# Fitting a minibinder to a GGDEF domain

How do you grip a surface that is greasy in one place and charged in the next? This site, on a GGDEF domain-containing protein from Stomatobaculum, mixes alanines and aromatic rings with charged and polar side chains. A binder has to cover nonpolar surface while compensating any polar group it takes away from water.

All the structures and binding effects here are computed, and none is measured.

Here is the target: MRRAAHADAFLKVKNRNAMEAHRRALMKRNAPRSVGVVYLDLNGLKQTNDRYGHKAGDRLLQRAVNFFAAYFPREHIYRAGGDEFVILESGLQEASFSARVRNLRKALKAHTAPQAAMGAAWRAREGLIQEALDEADAEMYRDKNGAGRFRGTKKQKQI

And here is our starting binder, 63 residues long: SRKEIIKKLIEIIPKIIQKLFKLEDKAKQKAEKGDKDGKKEAEKLEKEIDFLLSILAKAIDLA

Co-folded model of the target and the binder:
Amino acid sequence: MRRAAHADAFLKVKNRNAMEAHRRALMKRNAPRSVGVVYLDLNGLKQTNDRYGHKAGDRLLQRAVNFFAAYFPREHIYRAGGDEFVILESGLQEASFSARVRNLRKALKAHTAPQAAMGAAWRAREGLIQEALDEADAEMYRDKNGAGRFRGTKKQKQI
Amino acid sequence: SRKEIIKKLIEIIPKIIQKLFKLEDKAKQKAEKGDKDGKKEAEKLEKEIDFLLSILAKAIDLA
């Protein structure tokens, strides 16, 4: 019946509408169950589109989603923006969530991996989902810019 | 060759994990309804997934 209300048909992940609906449901339910959040910002999508065309950018997006899906269920992945993704985990123990985050972070450092900035946060209750989202977003932003506070300077001096 | 074996592990392990993710979601849904067998199965699957992820991380290091 409804095809795209809660799904990104191209990438076969959930969309921003589904993410917001899930967030609201978790806040309303506020079960004594953990939430884990991973924020991801894919680097180089505009540059890939500009240099190699729209089809190449689409392949980059699909490759990135397939890469993330090895570490977290695809059904838990949301496309929050053009190159921005959020993973929402419910009921995963903190140690398991942290280990999966470390594994994904390590995998993203590989030469052949999609380049993405990443942040993560875990909370013991569903009602704390907004705090987890805010912390993960802030860490992702610092990974993009804070880990690059020395890198950003180097990139500006390359020319 | 060793590189071919490692490359195959990196290709195959995620596919196995994806199947286990689906089973874990089903078990978690049962646990949300108070099913104690569902909760126990979800915890078992979590450990199995984490073990496979640790192998995947090792394979990536060796690649």

Every change is to the binder, and we compare each mutant with the parent, meaning the best design so far. The first parent has no reliable docked position, so we cannot say what its residues touch.

## Leu53→Phe

We begin in the binder's second helix, trading leucine for an aromatic ring. The change is predicted to hurt binding. The mutant has no reliable position either, so contacts cannot tell us why.

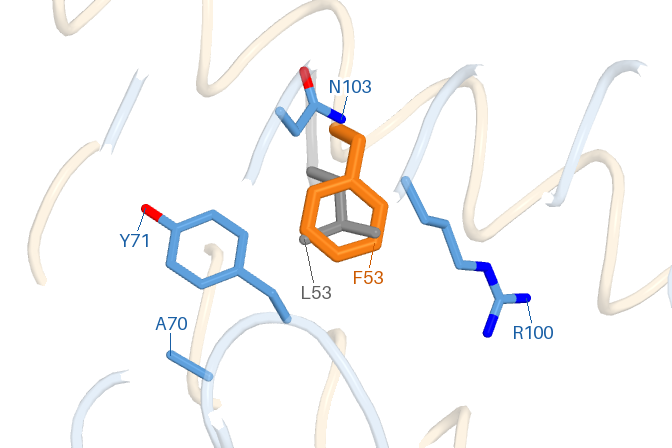
Leu53→Phe near target Ala70, Tyr71, Arg100 and Asn103, with the old side chain gray, the new one orange and target residues blue. Only one of the repeated predictions is pictured each time, with dashes for its possible hydrogen bonds; a bond that most other predictions lack is treated as absent in the text.

## Glu32→Arg

Now reverse a charge in the first helix. In predicted binding, this is a step backward from the parent. Docking stays uncertain, and the cause is unclear.

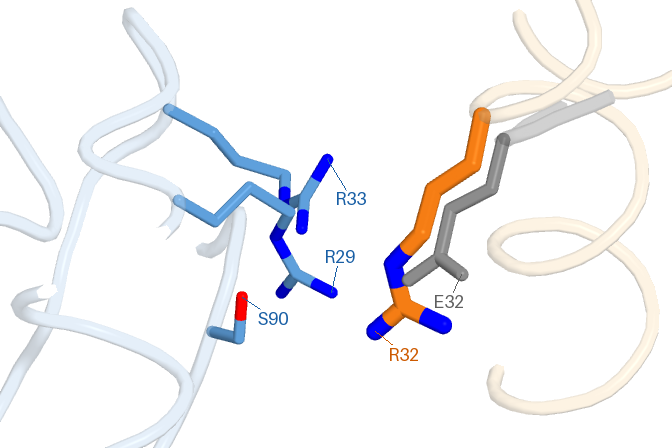
Glu32→Arg with target Arg29, Arg33 and Ser90.

## Gln18→His, Phe21→Asp, Leu53→Ala and Ala57→Glu

Across both helices, these changes remove two large hydrophobic groups and add two acids. Engagement with the target likely fades. No dependable interface appears; losing nonpolar surface may contribute.

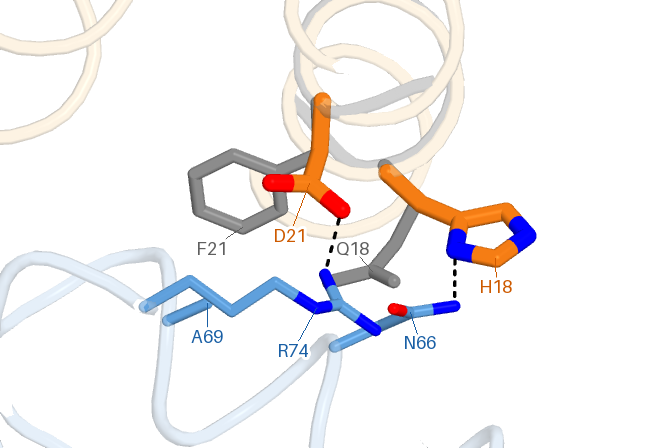
Phe21→Asp and Gln18→His near target Asn66, Ala69 and Arg74, with the old binder overlaid on the new pose.

## Leu53→Pro and Leu56→Glu

Here two leucines leave the second helix. This binder is predicted to underperform the parent and remains unplaced. Proline interrupts helical hydrogen bonding, which is one possible reason.

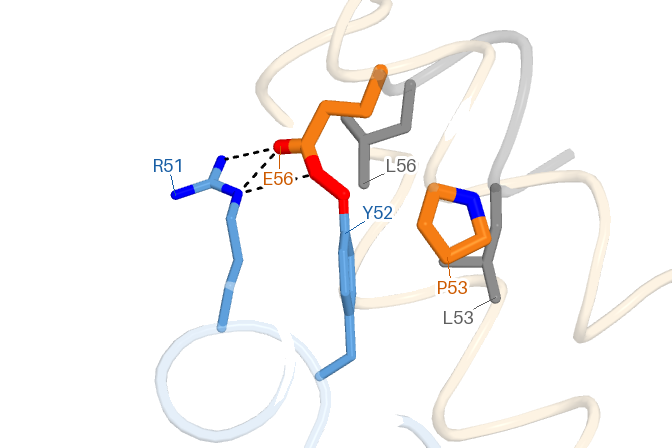
Leu53→Pro and Leu56→Glu near target Arg51 and Tyr52, with the old binder overlaid on the new pose.

## Glu24→Lys

Next comes another charge reversal in the first helix. The mutant is modelled to engage the target about as strongly as the parent. Neither docks convincingly, so we learn little about this charge.

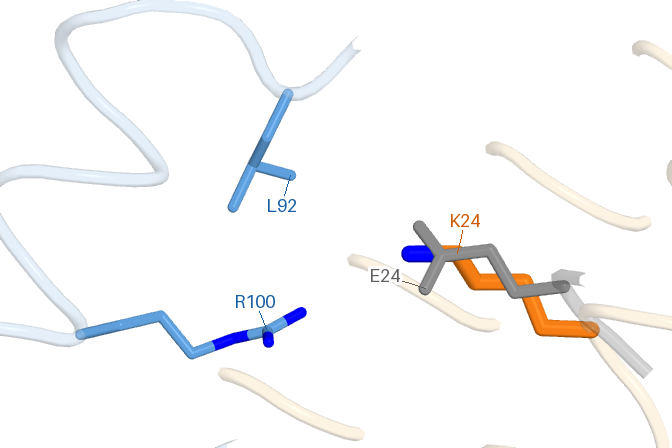
Glu24→Lys with target Leu92 and Arg100.

## Ile17→Pro and Ile49→Thr

Each helix gives up an isoleucine. The pair is predicted to hurt binding, and docking stays unresolved. Both replacements are less hydrophobic, and proline may also distort the first helix.

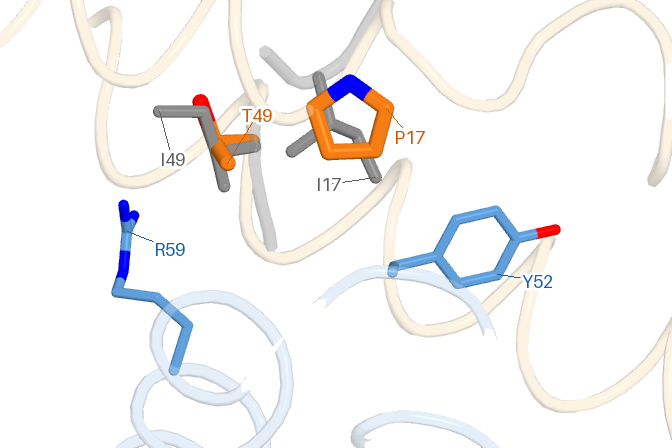
Ile17→Pro and Ile49→Thr near target Tyr52 and Arg59, with the old binder overlaid on the new pose.

## Ile49→Trp

What about a much larger side chain at 49? For computed binding, it is a step back. We still have no trustworthy interface to explain the loss.

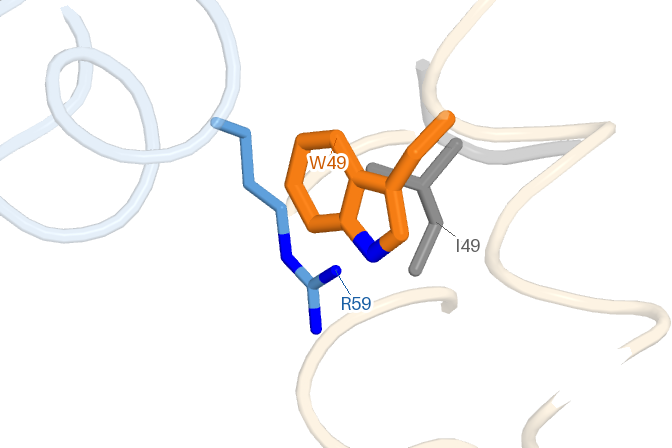
Ile49→Trp near target Arg59, with the old binder overlaid on the new pose.

## Ile60→Tyr

Near the end of the second helix, isoleucine becomes a ring bearing a hydroxyl. Engagement likely weakens. Again there are no reliable contacts to interpret.

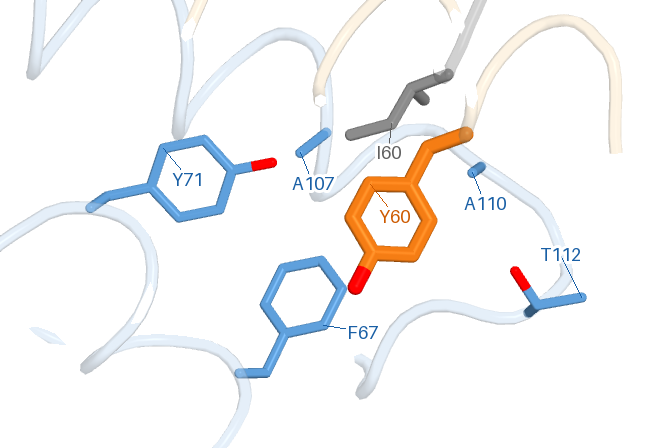
Ile60→Tyr with target Phe67, Tyr71, Ala107, Ala110 and Thr112.

## Glu46→Lys and Leu53→Gln

In the second helix, an acid becomes a base and a leucine becomes an amide. This binder is predicted to outperform the parent, and we carry both changes forward.

Now we have an interface to look at. Lys46 hydrogen-bonds to the target's Ser96. Gln53 lies against the target's Tyr71 and hydrogen-bonds to the backbone of Ala70 and Tyr71. Leucine's side chain cannot make those bonds, so they may help fix the binder in place, although we cannot divide the credit between the changes.

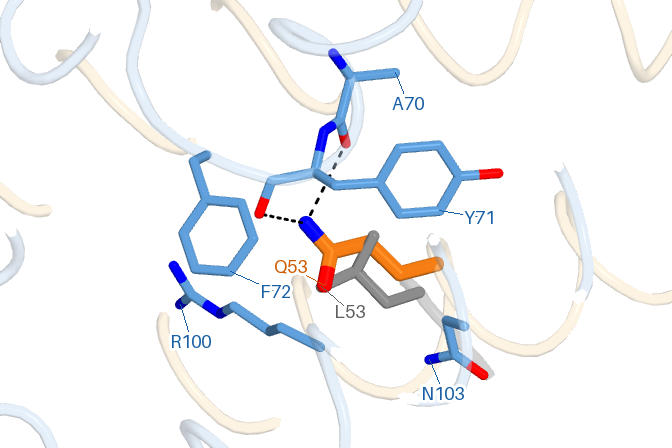
Leu53→Gln with target Ala70, Tyr71, Phe72, Arg100 and Asn103.

## Ile17→Trp

Ile17, in the first helix, just grazes the target's Ala70. With tryptophan, the mutant is modelled to engage far less strongly than the parent. Reliable docking is lost, perhaps because the ring crowds the interface or disturbs the binder's own packing.

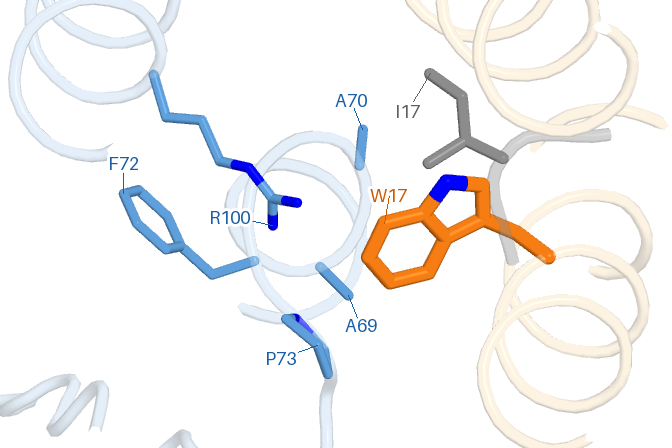
Ile17→Trp with target Ala69, Ala70, Phe72, Pro73 and Arg100.

## Glu24→Ile and Gln53→Arg

Glu24 brushes the target's Arg100, while Gln53 holds the target backbone at Ala70 and Tyr71. These changes are predicted to hurt binding, and the docking becomes uncertain. Arginine can donate hydrogen bonds, but it may be too long here, or be repelled by Arg100 just as a nearby acid disappears.

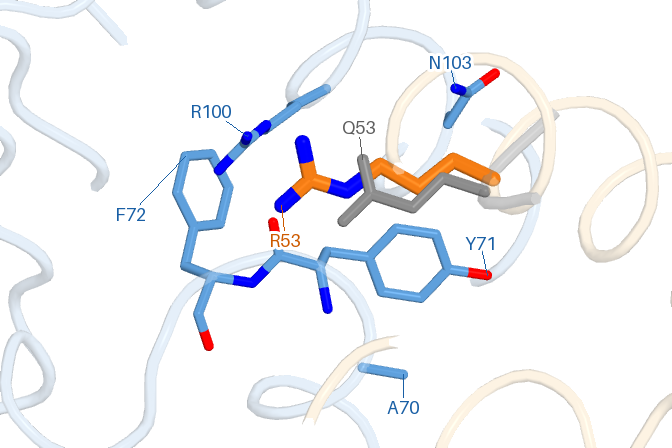
Gln53→Arg overlaid on the parent's pose, with target Ala70, Tyr71 and Arg100.

## Pro14→Leu and Gln53→Leu

Pro14, in the first helix, rests on the target's Ala70, one of Gln53's backbone partners. In predicted binding, the double leucine mutant is a large step backward. It has no settled position. Losing the amide's hydrogen bonds is a plausible cause, though the change at 14 may contribute.

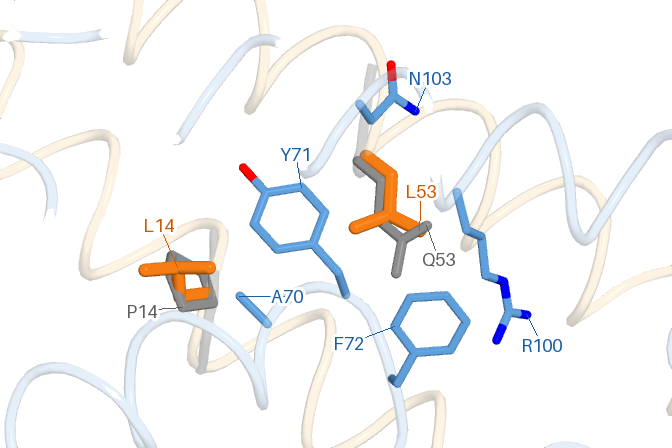
Gln53→Leu and Pro14→Leu overlaid on the parent's pose, with target Ala70, Tyr71 and Asn103.

## Pro14→Val, Glu24→Asn, Asp50→Glu and Leu56→Asp

Pro14 sits on the target's Ala70 and Leu56 on its Tyr71, while both acids lightly touch its Arg100. Engagement likely falls sharply. No dependable interface survives. Putting a charge where leucine covered an aromatic ring could be costly, but that is only one suspect among four.

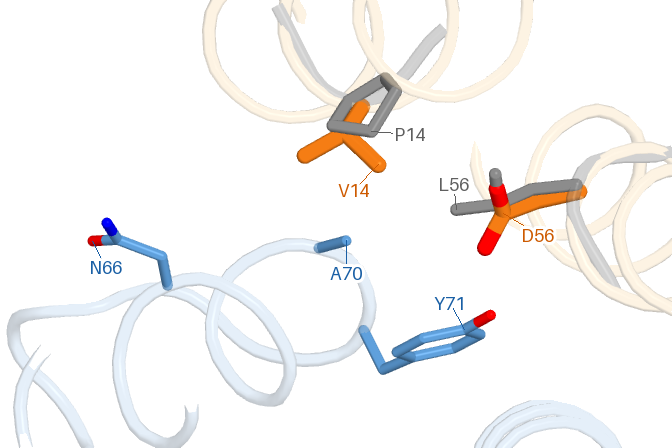
Leu56→Asp and Pro14→Val overlaid on the parent's pose, with target Asn66, Ala70 and Tyr71.

## Glu32→Trp

Back in the first helix, Glu32 has no lasting contact with the target. The binder bearing tryptophan is predicted to outperform the parent, and becomes our new parent.

Trp32 lies against the target's Arg33; a broad aromatic face suits arginine's flat, charged group. Elsewhere, Glu24 gains a salt bridge to the target's Arg100, Lys46 settles against its Ser96, and Gln53 against its Asn103. This single change may therefore seat the whole binder better.

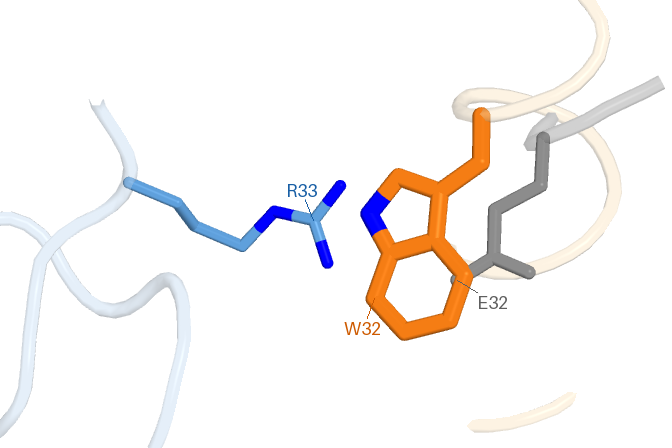
Glu32→Trp with target Arg33.

## Asp25→Glu, Gln29→Glu, Asp50→Asn and Ile60→Phe

Asp25 and Gln29, in the first helix, make no persistent target contacts. In the second, Asp50 forms a salt bridge with the target's Arg100, and Ile60 rests on its Phe67. The mutant is modelled to engage far more strongly than the parent, so we keep all four changes.

Glu25 reaches the target's His76, though it also approaches the like-charged Glu89, and Glu29 skims the target's Arg33. Asn50 trades the salt bridge for a hydrogen bond to the target's Asn103, which Gln53 now bonds to as well. Phe60 keeps the contact with Phe67, and the binder's Lys28 gains one with the target's Gly91. The amide network and the paired aromatic rings are plausible contributors, but no change is tested alone.

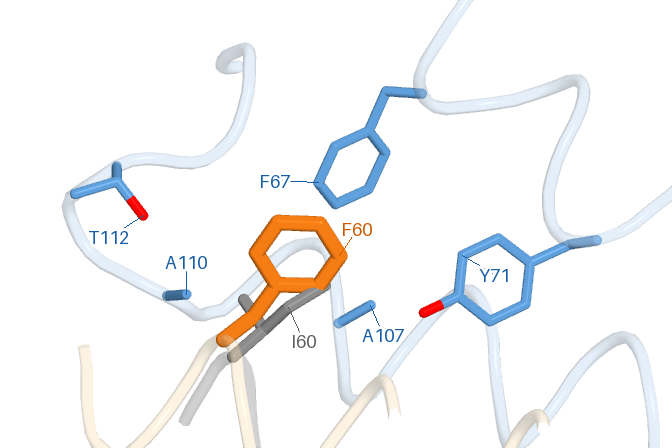
Ile60→Phe with target Phe67, Tyr71, Ala107, Ala110 and Thr112.

## Gln18→Trp, Glu24→Asp, Gln53→Ile and Asp61→Phe

Gln18 and Asp61 only graze the target's Ala69 and Ala110, respectively. Glu24 pairs with its Arg100, and Gln53 links its Ala70 and Tyr71 backbone to Asn103. The set is predicted to hurt binding greatly, and the binder no longer docks reliably. Isoleucine cannot replace the amide's bonds, and aspartate may fall short of Arg100; the added rings could also matter.

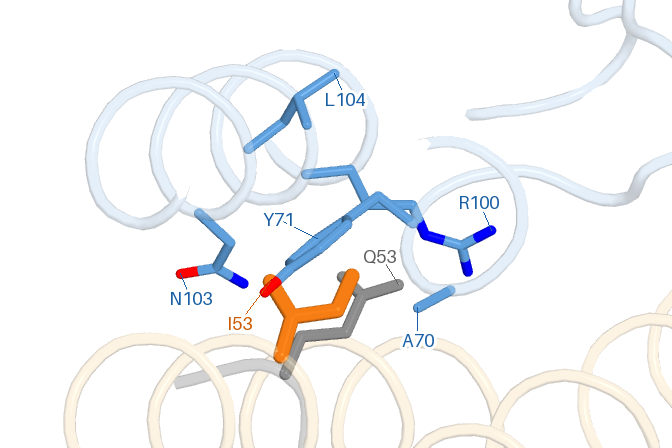
Gln53→Ile overlaid on the parent's pose, with target Ala70, Tyr71 and Asn103.

## Pro14→Gln and Asp37→Glu

Pro14 contacts the target's Ala70, while Asp37, in the second helix, has no regular partner. For predicted binding, this is neither a clear gain nor a loss, and the parent stays.

Gln14 lightly touches the target's Asn66 and Ala70, Glu37 remains free, and Phe60's backbone gains a hydrogen bond to the target's Thr112. Proline at 14 appears dispensable.

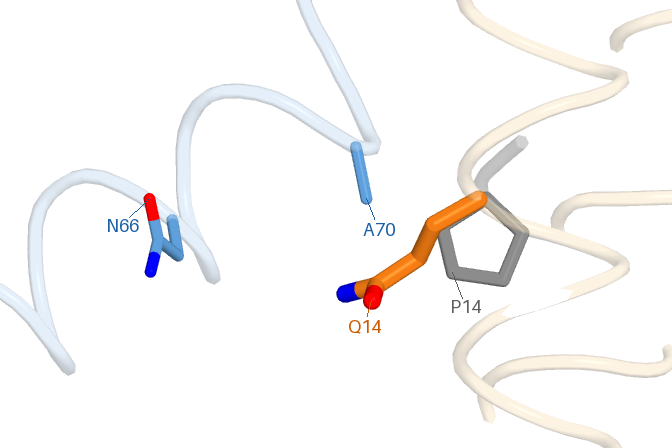
Pro14→Gln with target Asn66 and Ala70.

## Lys39→Glu

Lys39, in the second helix, has no steady contact with the target. With its charge reversed, engagement likely holds about level, and we keep the parent. Glu39 finds no partner either, which probably explains the indifference.

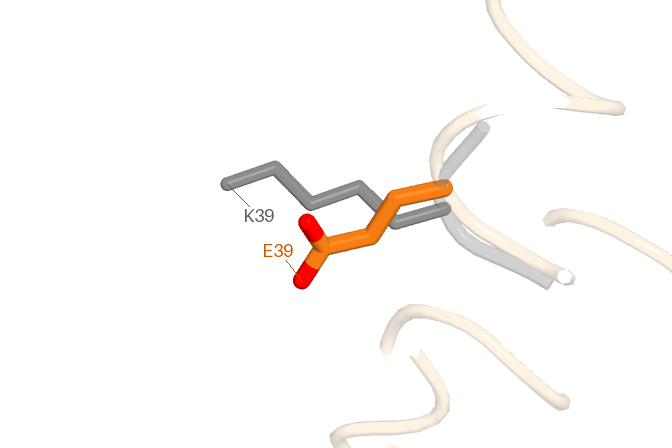
Lys39→Glu, with no target residue close enough to draw.

## Ile49→Asp and Gln53→Phe

Ile49 lies against the target's Arg100, and Gln53 bonds to its Asn103 and the Ala70 and Tyr71 backbone. This binder is predicted to underperform the parent badly, with no secure position. Aspartate might seem a natural partner for arginine, but it sacrifices nonpolar packing, while phenylalanine removes the amide's hydrogen bonds. Either could be responsible.

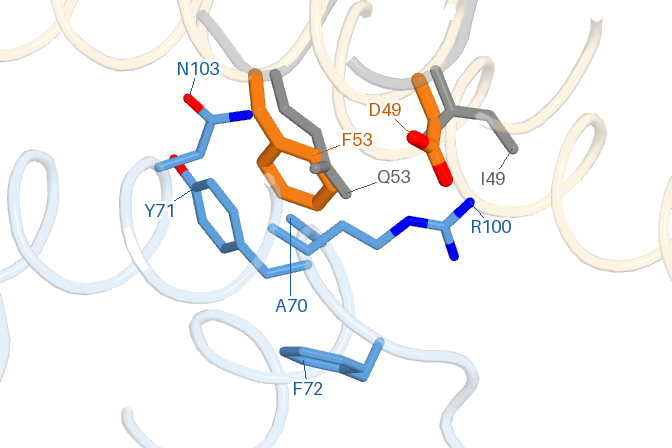
Gln53→Phe and Ile49→Asp overlaid on the parent's pose, with target Tyr71, Arg100 and Asn103.

## What this target wants

The best design carries Glu25, Glu29, Trp32, Lys46, Asn50, Gln53 and Phe60. It has a confidently modelled interface and is predicted to bind far better than the start.

Its sequence is: SRKEIIKKLIEIIPKIIQKLFKLEEKAKEKAWKGDKDGKKEAEKLKKEINFLQSILAKAFDLA

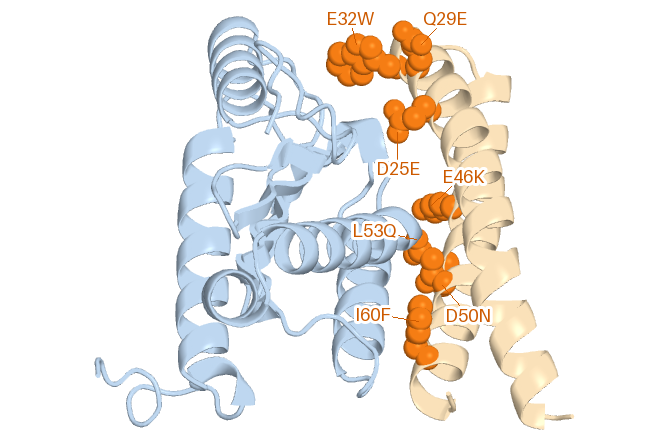
The final complex, with the target pale blue, the binder pale orange and side chains that differ from the start as orange spheres.

The predictions favor amides at the center: Gln53 reaching the target's Ala70 and Tyr71 backbone, and both Gln53 and Asn50 bonding to its Asn103. Every mutant that gives up Gln53 loses reliable docking, though each carries other changes too.

Around these, the models favor nonpolar cover. The binder's Phe21 spans target residues Ala70 to Pro73, Leu56 meets Tyr71, Phe60 meets Phe67, Ile49 lies along Arg100, and little Ala57 fits against Lys106 and Ala107. An aromatic at 32 is favored on its own evidence, with tryptophan covering the target's loop from Ala31 to Arg33.

Long charged side chains complete the modelled interface. The binder's Glu24 pairs with Arg100, Lys28 pairs with Glu89 and bonds to the Ser90 backbone, Lys46 bonds to Ser96, and Glu25 rests on His76.

The predictions argue against tryptophan at 17 and, less directly, against hydrophobic or basic replacements at 53, acids at 21, 49 or 56, and new prolines within the helices. They leave room for glutamine at 14, either acid at 37 and either charge at 39.